# Exploring nanobody variants against a BrnT family toxin

The target is a bacterial BrnT family toxin.

Target sequence: MEFEWDDDKSEACLRQRGFDFAYATQVFFDPGRTVLPDDRMIYGEVRYQVYGTVTGRLFVVVFTQRGGRFRIISARKANQREVKRYGRLQN

Starting nanobody sequence: EVQLLESGGGEVQPGGSLRLSCAASGFRIILFSMSWYRQAPGKQREWVSTIEIIGNTKYAESVKGRFTISRDNAKNTLYLQMSSLRAEDTAVYYCAAKGRDRRTFEPIEYWGQGTLVTVKP

Computed backbone of the complex, before any changes:
Amino acid sequence: MEFEWDDDKSEACLRQRGFDFAYATQVFFDPGRTVLPDDRMIYGEVRYQVYGTVTGRLFVVVFTQRGGRFRIISARKANQREVKRYGRLQN
Amino acid sequence: EVQLLESGGGEVQPGGSLRLSCAASGFRIILFSMSWYRQAPGKQREWVSTIEIIGNTKYAESVKGRFTISRDNAKNTLYLQMSSLRAEDTAVYYCAAKGRDRRTFEPIEYWGQGTLVTVKP
């Protein structure tokens, strides 16, 4: 898997949330990951959400596919509702 | 309205090759995990291969190195290239799409009607 992102966004994520996009890419290697379409895409390029665990914490990464690469758009820790939904997906 | 239509099945000699196609309509395969399953007469349906949304591929141990799953998102079509075919590969092959509703997270499953592959003894 090859990844790309806007460096300024990754640095902002590090300052604001305590991790960068490089750290967040670990969700793509979680065997228990779940990939869903992002319903914010109405027209044009398809976006996805990947839910995966990094060091015991659930993360949500928004990405798109471009020319065989995954472009990271945003990354955050999952909220409580998403943790509950993710638990149902693991059944 | 939603349809998965398999084609490319037929009779083949041991060691031969076939390419299966699964044309999807009524939805976009780029939004789903796409799989092949097979069912031999008198047996339970078994998983063969999956290509996930992010393009990673997985294979059942019995077909690894002989079968290749692929997709063409522009044509909305899933493929299974089968080579080094054996008698035990004789089965009806089914295309399946698995995903979730974006709003409710409810599972969505679509299945084709199947295409018969017969490998002569």

Every structure and outcome here is computed rather than measured. Residues are numbered sequentially along each chain, without an antibody numbering scheme.

1. Suppose we introduce I53→T and I54→L in the nanobody's CDR2 loop. Is binding predicted to drop? Yes, it is, so the starting sequence remains our working design. Threonine makes position 53 smaller and more polar, while leucine moves the branch point at 54. Neither this candidate nor the start is placed reliably on the target, so contacts cannot explain the difference.

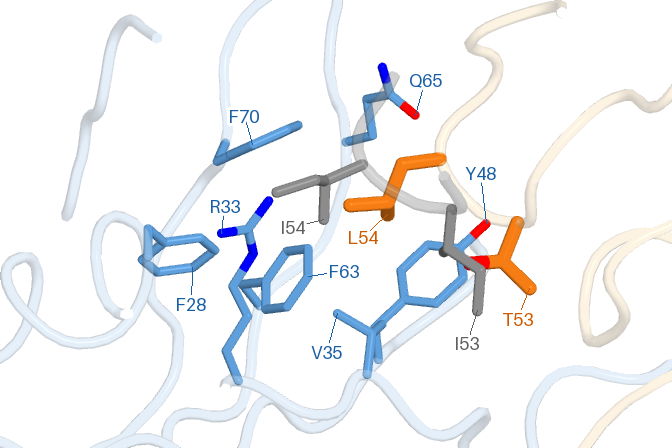
I53→T and I54→L near target V35, Y48 and F63, with old side chains in gray, new ones in orange and target residues in blue. These views use one predicted model apiece and draw its polar contacts as dashes; only those that persist from model to model count as bonds in the text.

2. Is a candidate with G99→R and R103→D in CDR3 a stronger or weaker binder than the working design? Much stronger, by prediction, and both changes carry forward. The nanobody now has a credible placement, with R99 lying against target P37 and forming a salt bridge to target D39, while D103 just grazes target R85. The new bridge may help, as may removing a positive charge near R85, but the changes arrive together and neither can claim the credit alone.

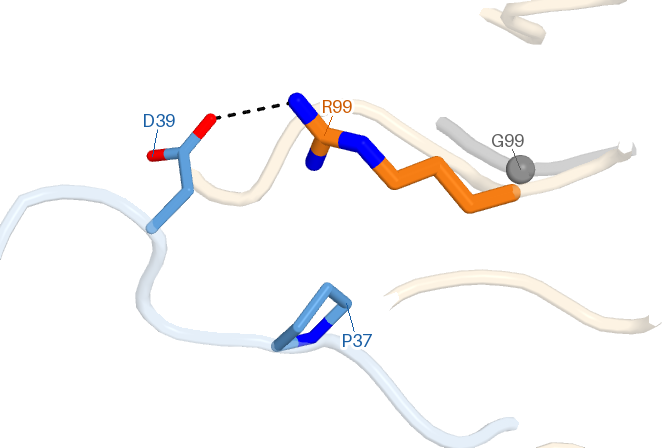
G99→R beside target P37 and D39.

3. If we swap in I30→M in CDR1 and F105→R in CDR3, does the nanobody hold the target any differently? Yes, its predicted hold is far weaker. In the working design, I30 makes a backbone hydrogen bond to target Y48, and F105 nestles among target L36, Y51, R85 and L89. The candidate cannot be placed reliably. Arginine seems a poor match for a largely hydrophobic patch that already has a positive charge, though methionine may share the blame.

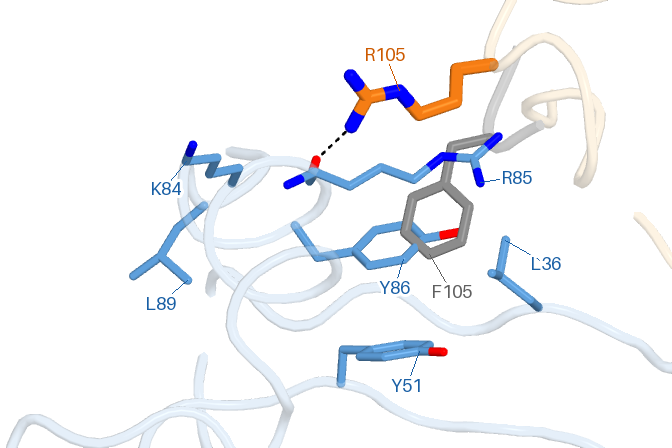
F105→R among target L36, Y51, R85 and L89.

4. Assume I30→M is paired with R99→F. Is binding predicted to drop? Yes, sharply, and no dependable complex emerges. Phenylalanine could in principle rest on target P37 as R99 does, but it cannot form the salt bridge to target D39. I30→M again has a partner, so its own effect beside target Y48 stays unknown.

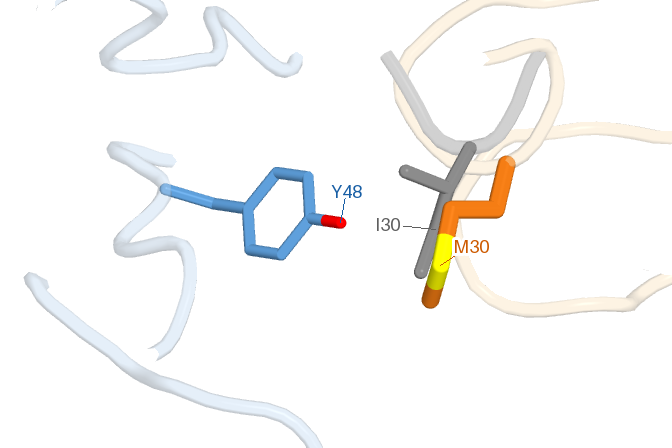
I30→M near target Y48, with the candidate laid onto the earlier design's pose.

5. Does I53→L alone make a stronger or weaker binder? A weaker one, the prediction says. I53 sits against target V35 and Y48 and makes a backbone hydrogen bond to target Q65. Leucine keeps only the V35 contact, and its neighbor I54 loses touch with target M1. Since leucine and isoleucine are equal in size and similarly greasy, shape appears to matter here.

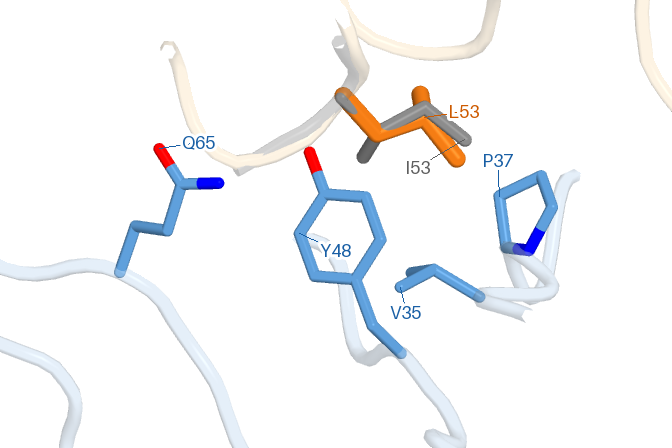
I53→L beside target V35, Y48 and Q65.

6. With R100→Y and R102→W in CDR3, does the nanobody hold on any differently? Not really: predicted binding is about the same, and neither change is kept. Y100 retains arginine's contact with target L89 and adds T34 and L36. W102 spreads across target L36, P37, D38, Y48 and Q49, giving up a salt bridge to D38 but also removing a like charge near target R40. Nanobody L31 loses its contact with target D39. The gains and losses may simply cancel.

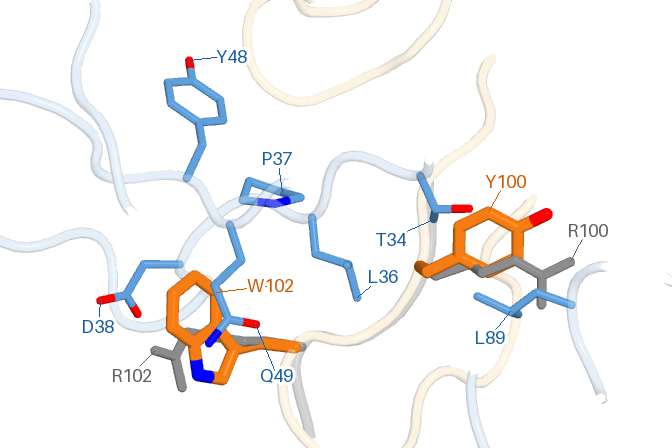
R100→Y and R102→W with target T34, L36, D38, Q49 and L89.

7. Suppose I53→L comes with R102→P. Is binding expected to fall? Yes, by a wide margin, leaving no trustworthy placement. Leucine at 53 is already unfavorable alone, and the steeper fall suggests that proline adds a cost. It cannot pair with target D38 as R102 does, and its ring may restrict the shape of CDR3.

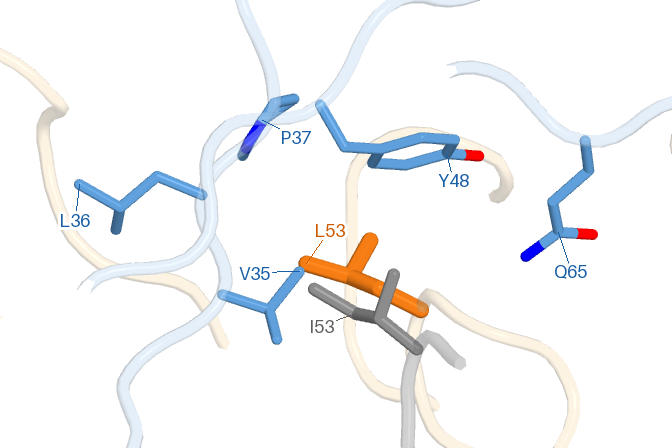
I53→L near target V35, P37, Y48 and Q65.

8. Is the candidate with R28→Y in CDR1 and R100→Y stronger or weaker than the working design? Neither: it is predicted to be about on par, and the working design stands. R28 only brushes target M41 and V46, whereas Y28 rests against M41. Y100 again reaches target T34 and L36 as well as L89. Extra contact at these positions apparently buys little.

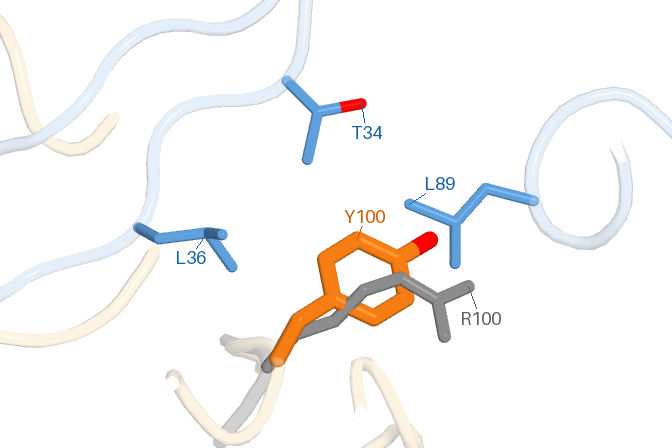
R100→Y beside target T34, L36 and L89.

9. If we swap in R28→L and D103→P, does the grip change? Yes, the modelled grip weakens greatly, and the nanobody's position becomes uncertain. The old contacts explain little, since R28 merely skims target M41 and V46, and D103 skims target R85. Proline could be distorting CDR3, but this pair does not isolate that effect.

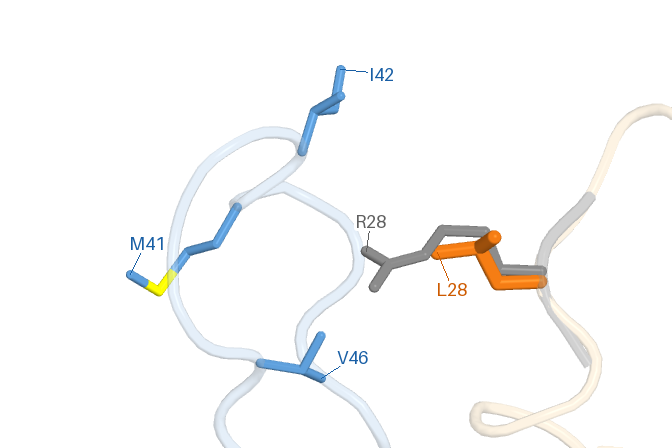
R28→L near target M41, I42 and V46, overlaid on the earlier design's pose.

10. Assume we make I30→L and D103→T. Is binding predicted to drop? No, it is predicted to stay level, and we keep the working design. L30 preserves the backbone hydrogen bond to target Y48 and adds contact with target V46. T103 turns a glancing contact with target R85 into a backbone hydrogen bond. Such bonds need not depend on a particular side chain, which may explain the tolerance.

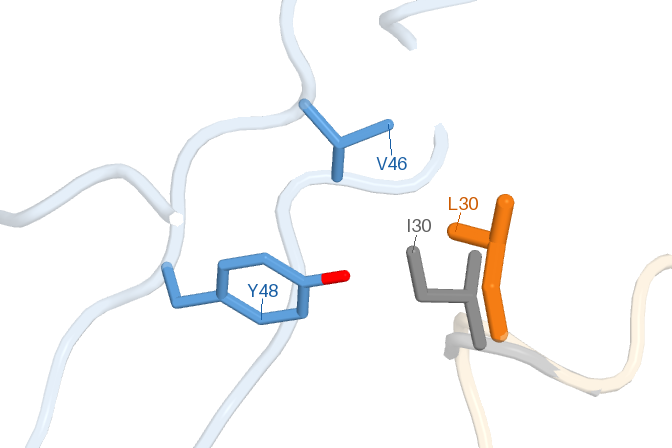
I30→L beside target V46 and Y48.

11. Do E52→Q and I54→P in CDR2 give a stronger or weaker binder? Far weaker in the prediction, with no convincing complex. E52 forms a salt bridge with target R33, which neutral glutamine cannot reproduce. I54 lies against target M1, R33, V35, F63 and F70, a mostly hydrophobic surface that proline would probably cover less well while constraining the backbone. Either change could be responsible.

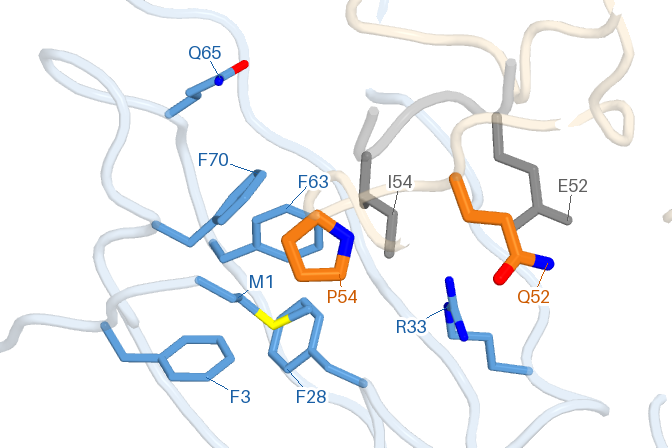
E52→Q and I54→P with target M1, R33, F63 and F70.

12. If we swap in I53→Y, does the nanobody hold the target any differently? Yes, it is predicted to lose much of its hold, and it has no reliable placement. This change comes alone, so the loss belongs to position 53. Tyrosine's ring is probably too bulky for the spot that isoleucine occupies by target V35, Y48 and Q65.

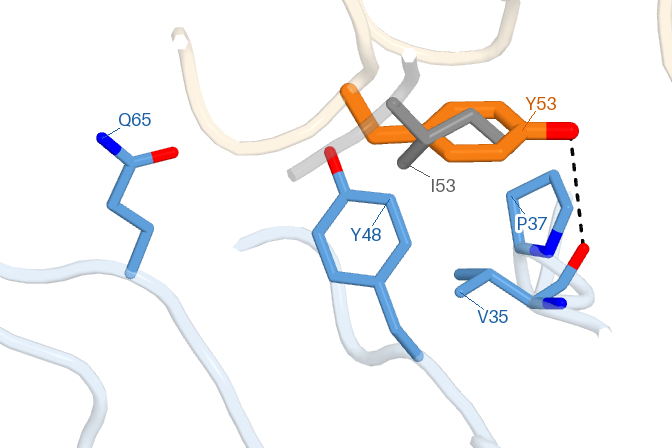
I53→Y beside target V35, Y48 and Q65.

13. Suppose we introduce R100→G and F105→P. Is binding predicted to drop? Yes, steeply, and the complex becomes too uncertain to read. Glycine has no side chain to replace R100 against target L89, and proline is unlikely to span target L36, Y51, R85 and L89 as F105 does. Both also alter backbone flexibility, so the loop's shape may suffer too.

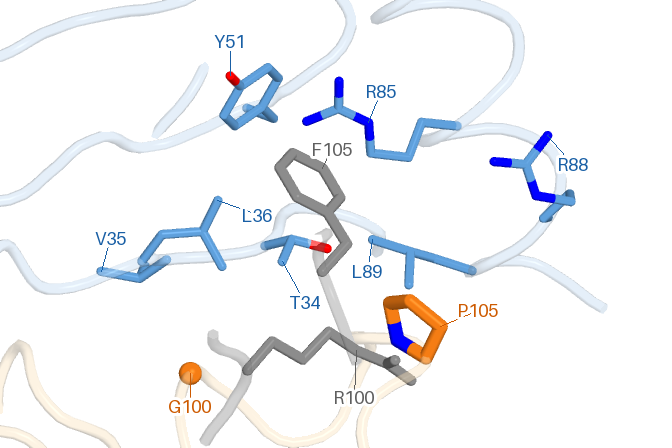
R100→G and F105→P near target L36, Y51, R85 and L89, overlaid on the earlier design's pose.

14. Is the candidate with R99→K and R102→L stronger or weaker than the working design? Stronger, by prediction, and it becomes the new working design. K99 keeps the salt bridge to target D39, though here it lacks arginine's contact with target P37. L102 gives up the bridge to target D38 but sits against D38 and Q49, and it puts no positive charge near target R40. Relief of that repulsion is a plausible reason, although neither change is tested alone.

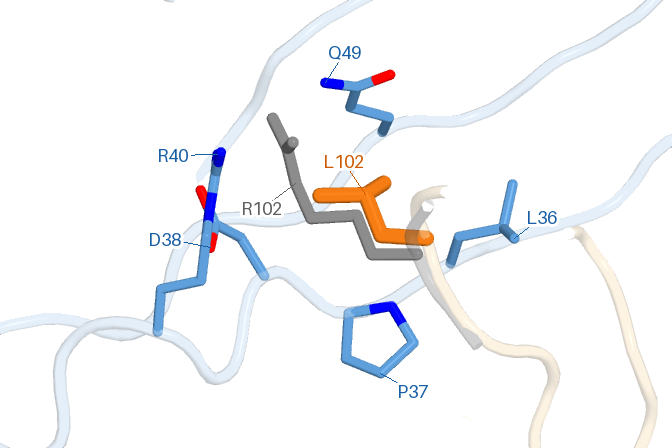
R102→L with target D38, R40 and Q49.

15. With F105→W, does the nanobody hold on any differently? Yes, it is predicted to hold on better, and the change carries forward. Tryptophan keeps phenylalanine's contacts with target L36, Y51, R85 and L89 and also reaches Y86. Elsewhere, nanobody D103 gains a salt bridge to target R40, while I54 loses contact with target V35. The larger ring seems to fill this patch more completely, and may shift how the nanobody sits.

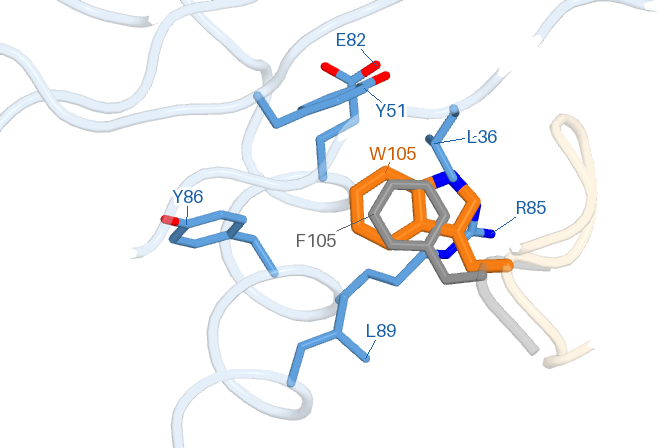
F105→W among target L36, Y51, R85, Y86 and L89.

16. Assume L31→F in CDR1 is combined with W105→F. Is binding expected to fall? Yes, a long way. F31 touches target P37, D39 and V46, just as leucine does, while F105 no longer reaches target Y86. Nanobody I54 regains target V35, but I30 loses target V46. Undoing the tryptophan probably explains part of the drop, and the size of the loss hints that a ring at 31 also fits less well.

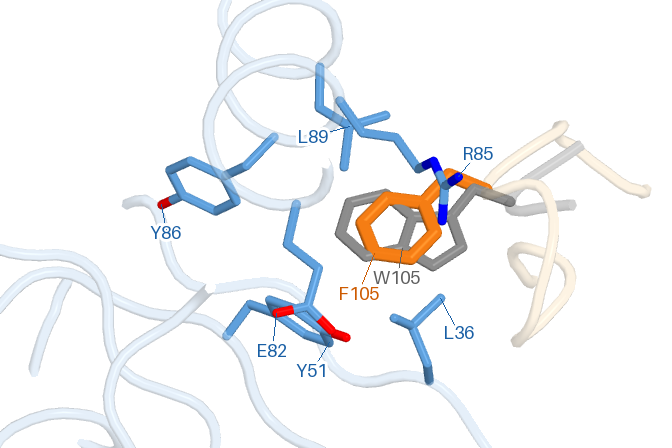
W105→F among target L36, Y51, R85, Y86 and L89.

17. Do I54→W and L102→A make a stronger or weaker binder? A much weaker one, as computed. W54 stays against target R33, F63 and F70 and trades M1 for V35. L102 lies against target L36, D38 and Q49 in the working design, whereas alanine only grazes L36 and P37. The salt bridges from nanobody E52, K99 and D103 all disappear, suggesting that added bulk in one loop, lost bulk in the other, or both unsettle the wider interface.

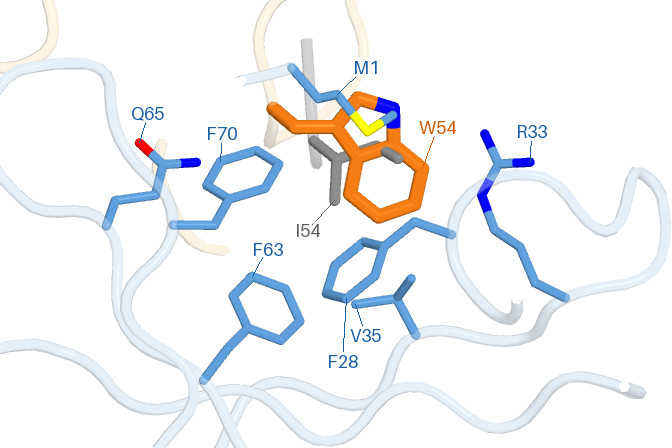
I54→W with target M1, R33, V35, F63 and F70.

18. If we swap in I53→V and D103→W, does the grip change? Yes, the predicted grip loosens. Valine keeps isoleucine's contacts with target V35, Y48 and Q65. W103 retains a backbone hydrogen bond to target R85, but only leans on target R40 where aspartate forms a salt bridge. That lost charge pair is the most visible explanation, though the smaller valine may also contribute.

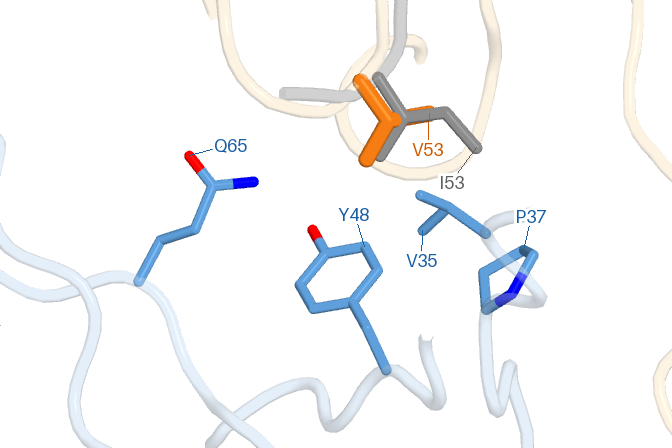
I53→V beside target V35, Y48 and Q65.

19. Suppose we introduce E52→W and I54→Q. Is binding predicted to drop? Yes, heavily, and the nanobody has no dependable placement. Tryptophan cannot replace the charge pairing of E52 with target R33, and glutamine brings a polar group to where I54 meets target M1, F63 and F70. Both look like mismatches, but their effects cannot be separated.

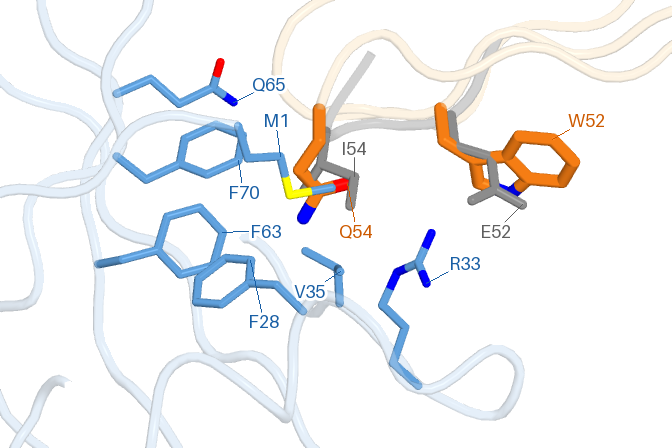
E52→W and I54→Q near target M1, R33, F63 and F70, overlaid on the earlier design's pose.

The best design overall is candidate 15, which differs from the start by G99→K, R102→L, R103→D and F105→W, all in CDR3. It is predicted to bind far better than the start, with moderate confidence in the modelled interface.

Final nanobody sequence: EVQLLESGGGEVQPGGSLRLSCAASGFRIILFSMSWYRQAPGKQREWVSTIEIIGNTKYAESVKGRFTISRDNAKNTLYLQMSSLRAEDTAVYYCAAKKRDLDTWEPIEYWGQGTLVTVKP

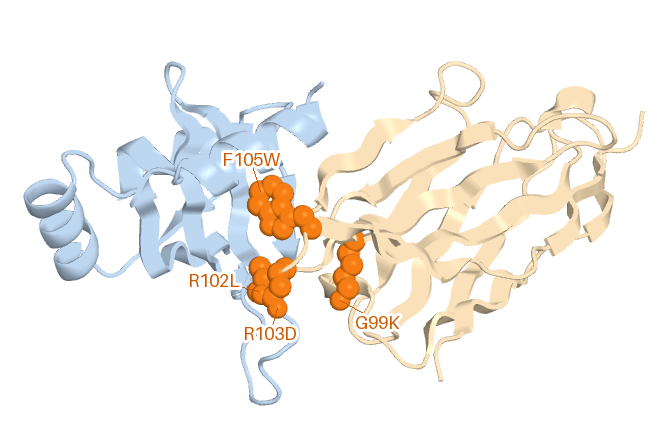
The whole final complex, with the target in pale blue, the nanobody in pale orange and side chains that differ from the start as orange spheres.

So what does this target want from a binder? The predictions favor well-fitted hydrophobic side chains flanked by complementary charges. In CDR3, that means a large aromatic at 105, preferably tryptophan, against target L36, Y51 and the helical residues R85, Y86 and L89. They also favor a positive charge at 99 for target D39, aspartate at 103 near target R40 and R85, and a medium-sized, uncharged residue such as leucine at 102, though the evidence for these comes from paired changes.

In CDR2, the favored arrangement is glutamate at 52 facing target R33, isoleucine at 53 against target V35 and Y48, and isoleucine at 54 against target F63 and F70. In CDR1, the aliphatic I30 and L31 cover the surface around target V46. Nanobody positions 28 and 100 appear more forgiving, as together they accept tyrosine without a predicted gain or loss.

The predictions argue most directly against leucine or tyrosine at 53. Paired changes also warn against prolines in the contacting loops, a charge at 105, a ring at 31, a polar or very bulky residue at 54, and giving up the salt bridges at 52, 99 and 103. Touching more of the target is not enough to improve predicted binding, which seems to depend on matching its local shape and charge.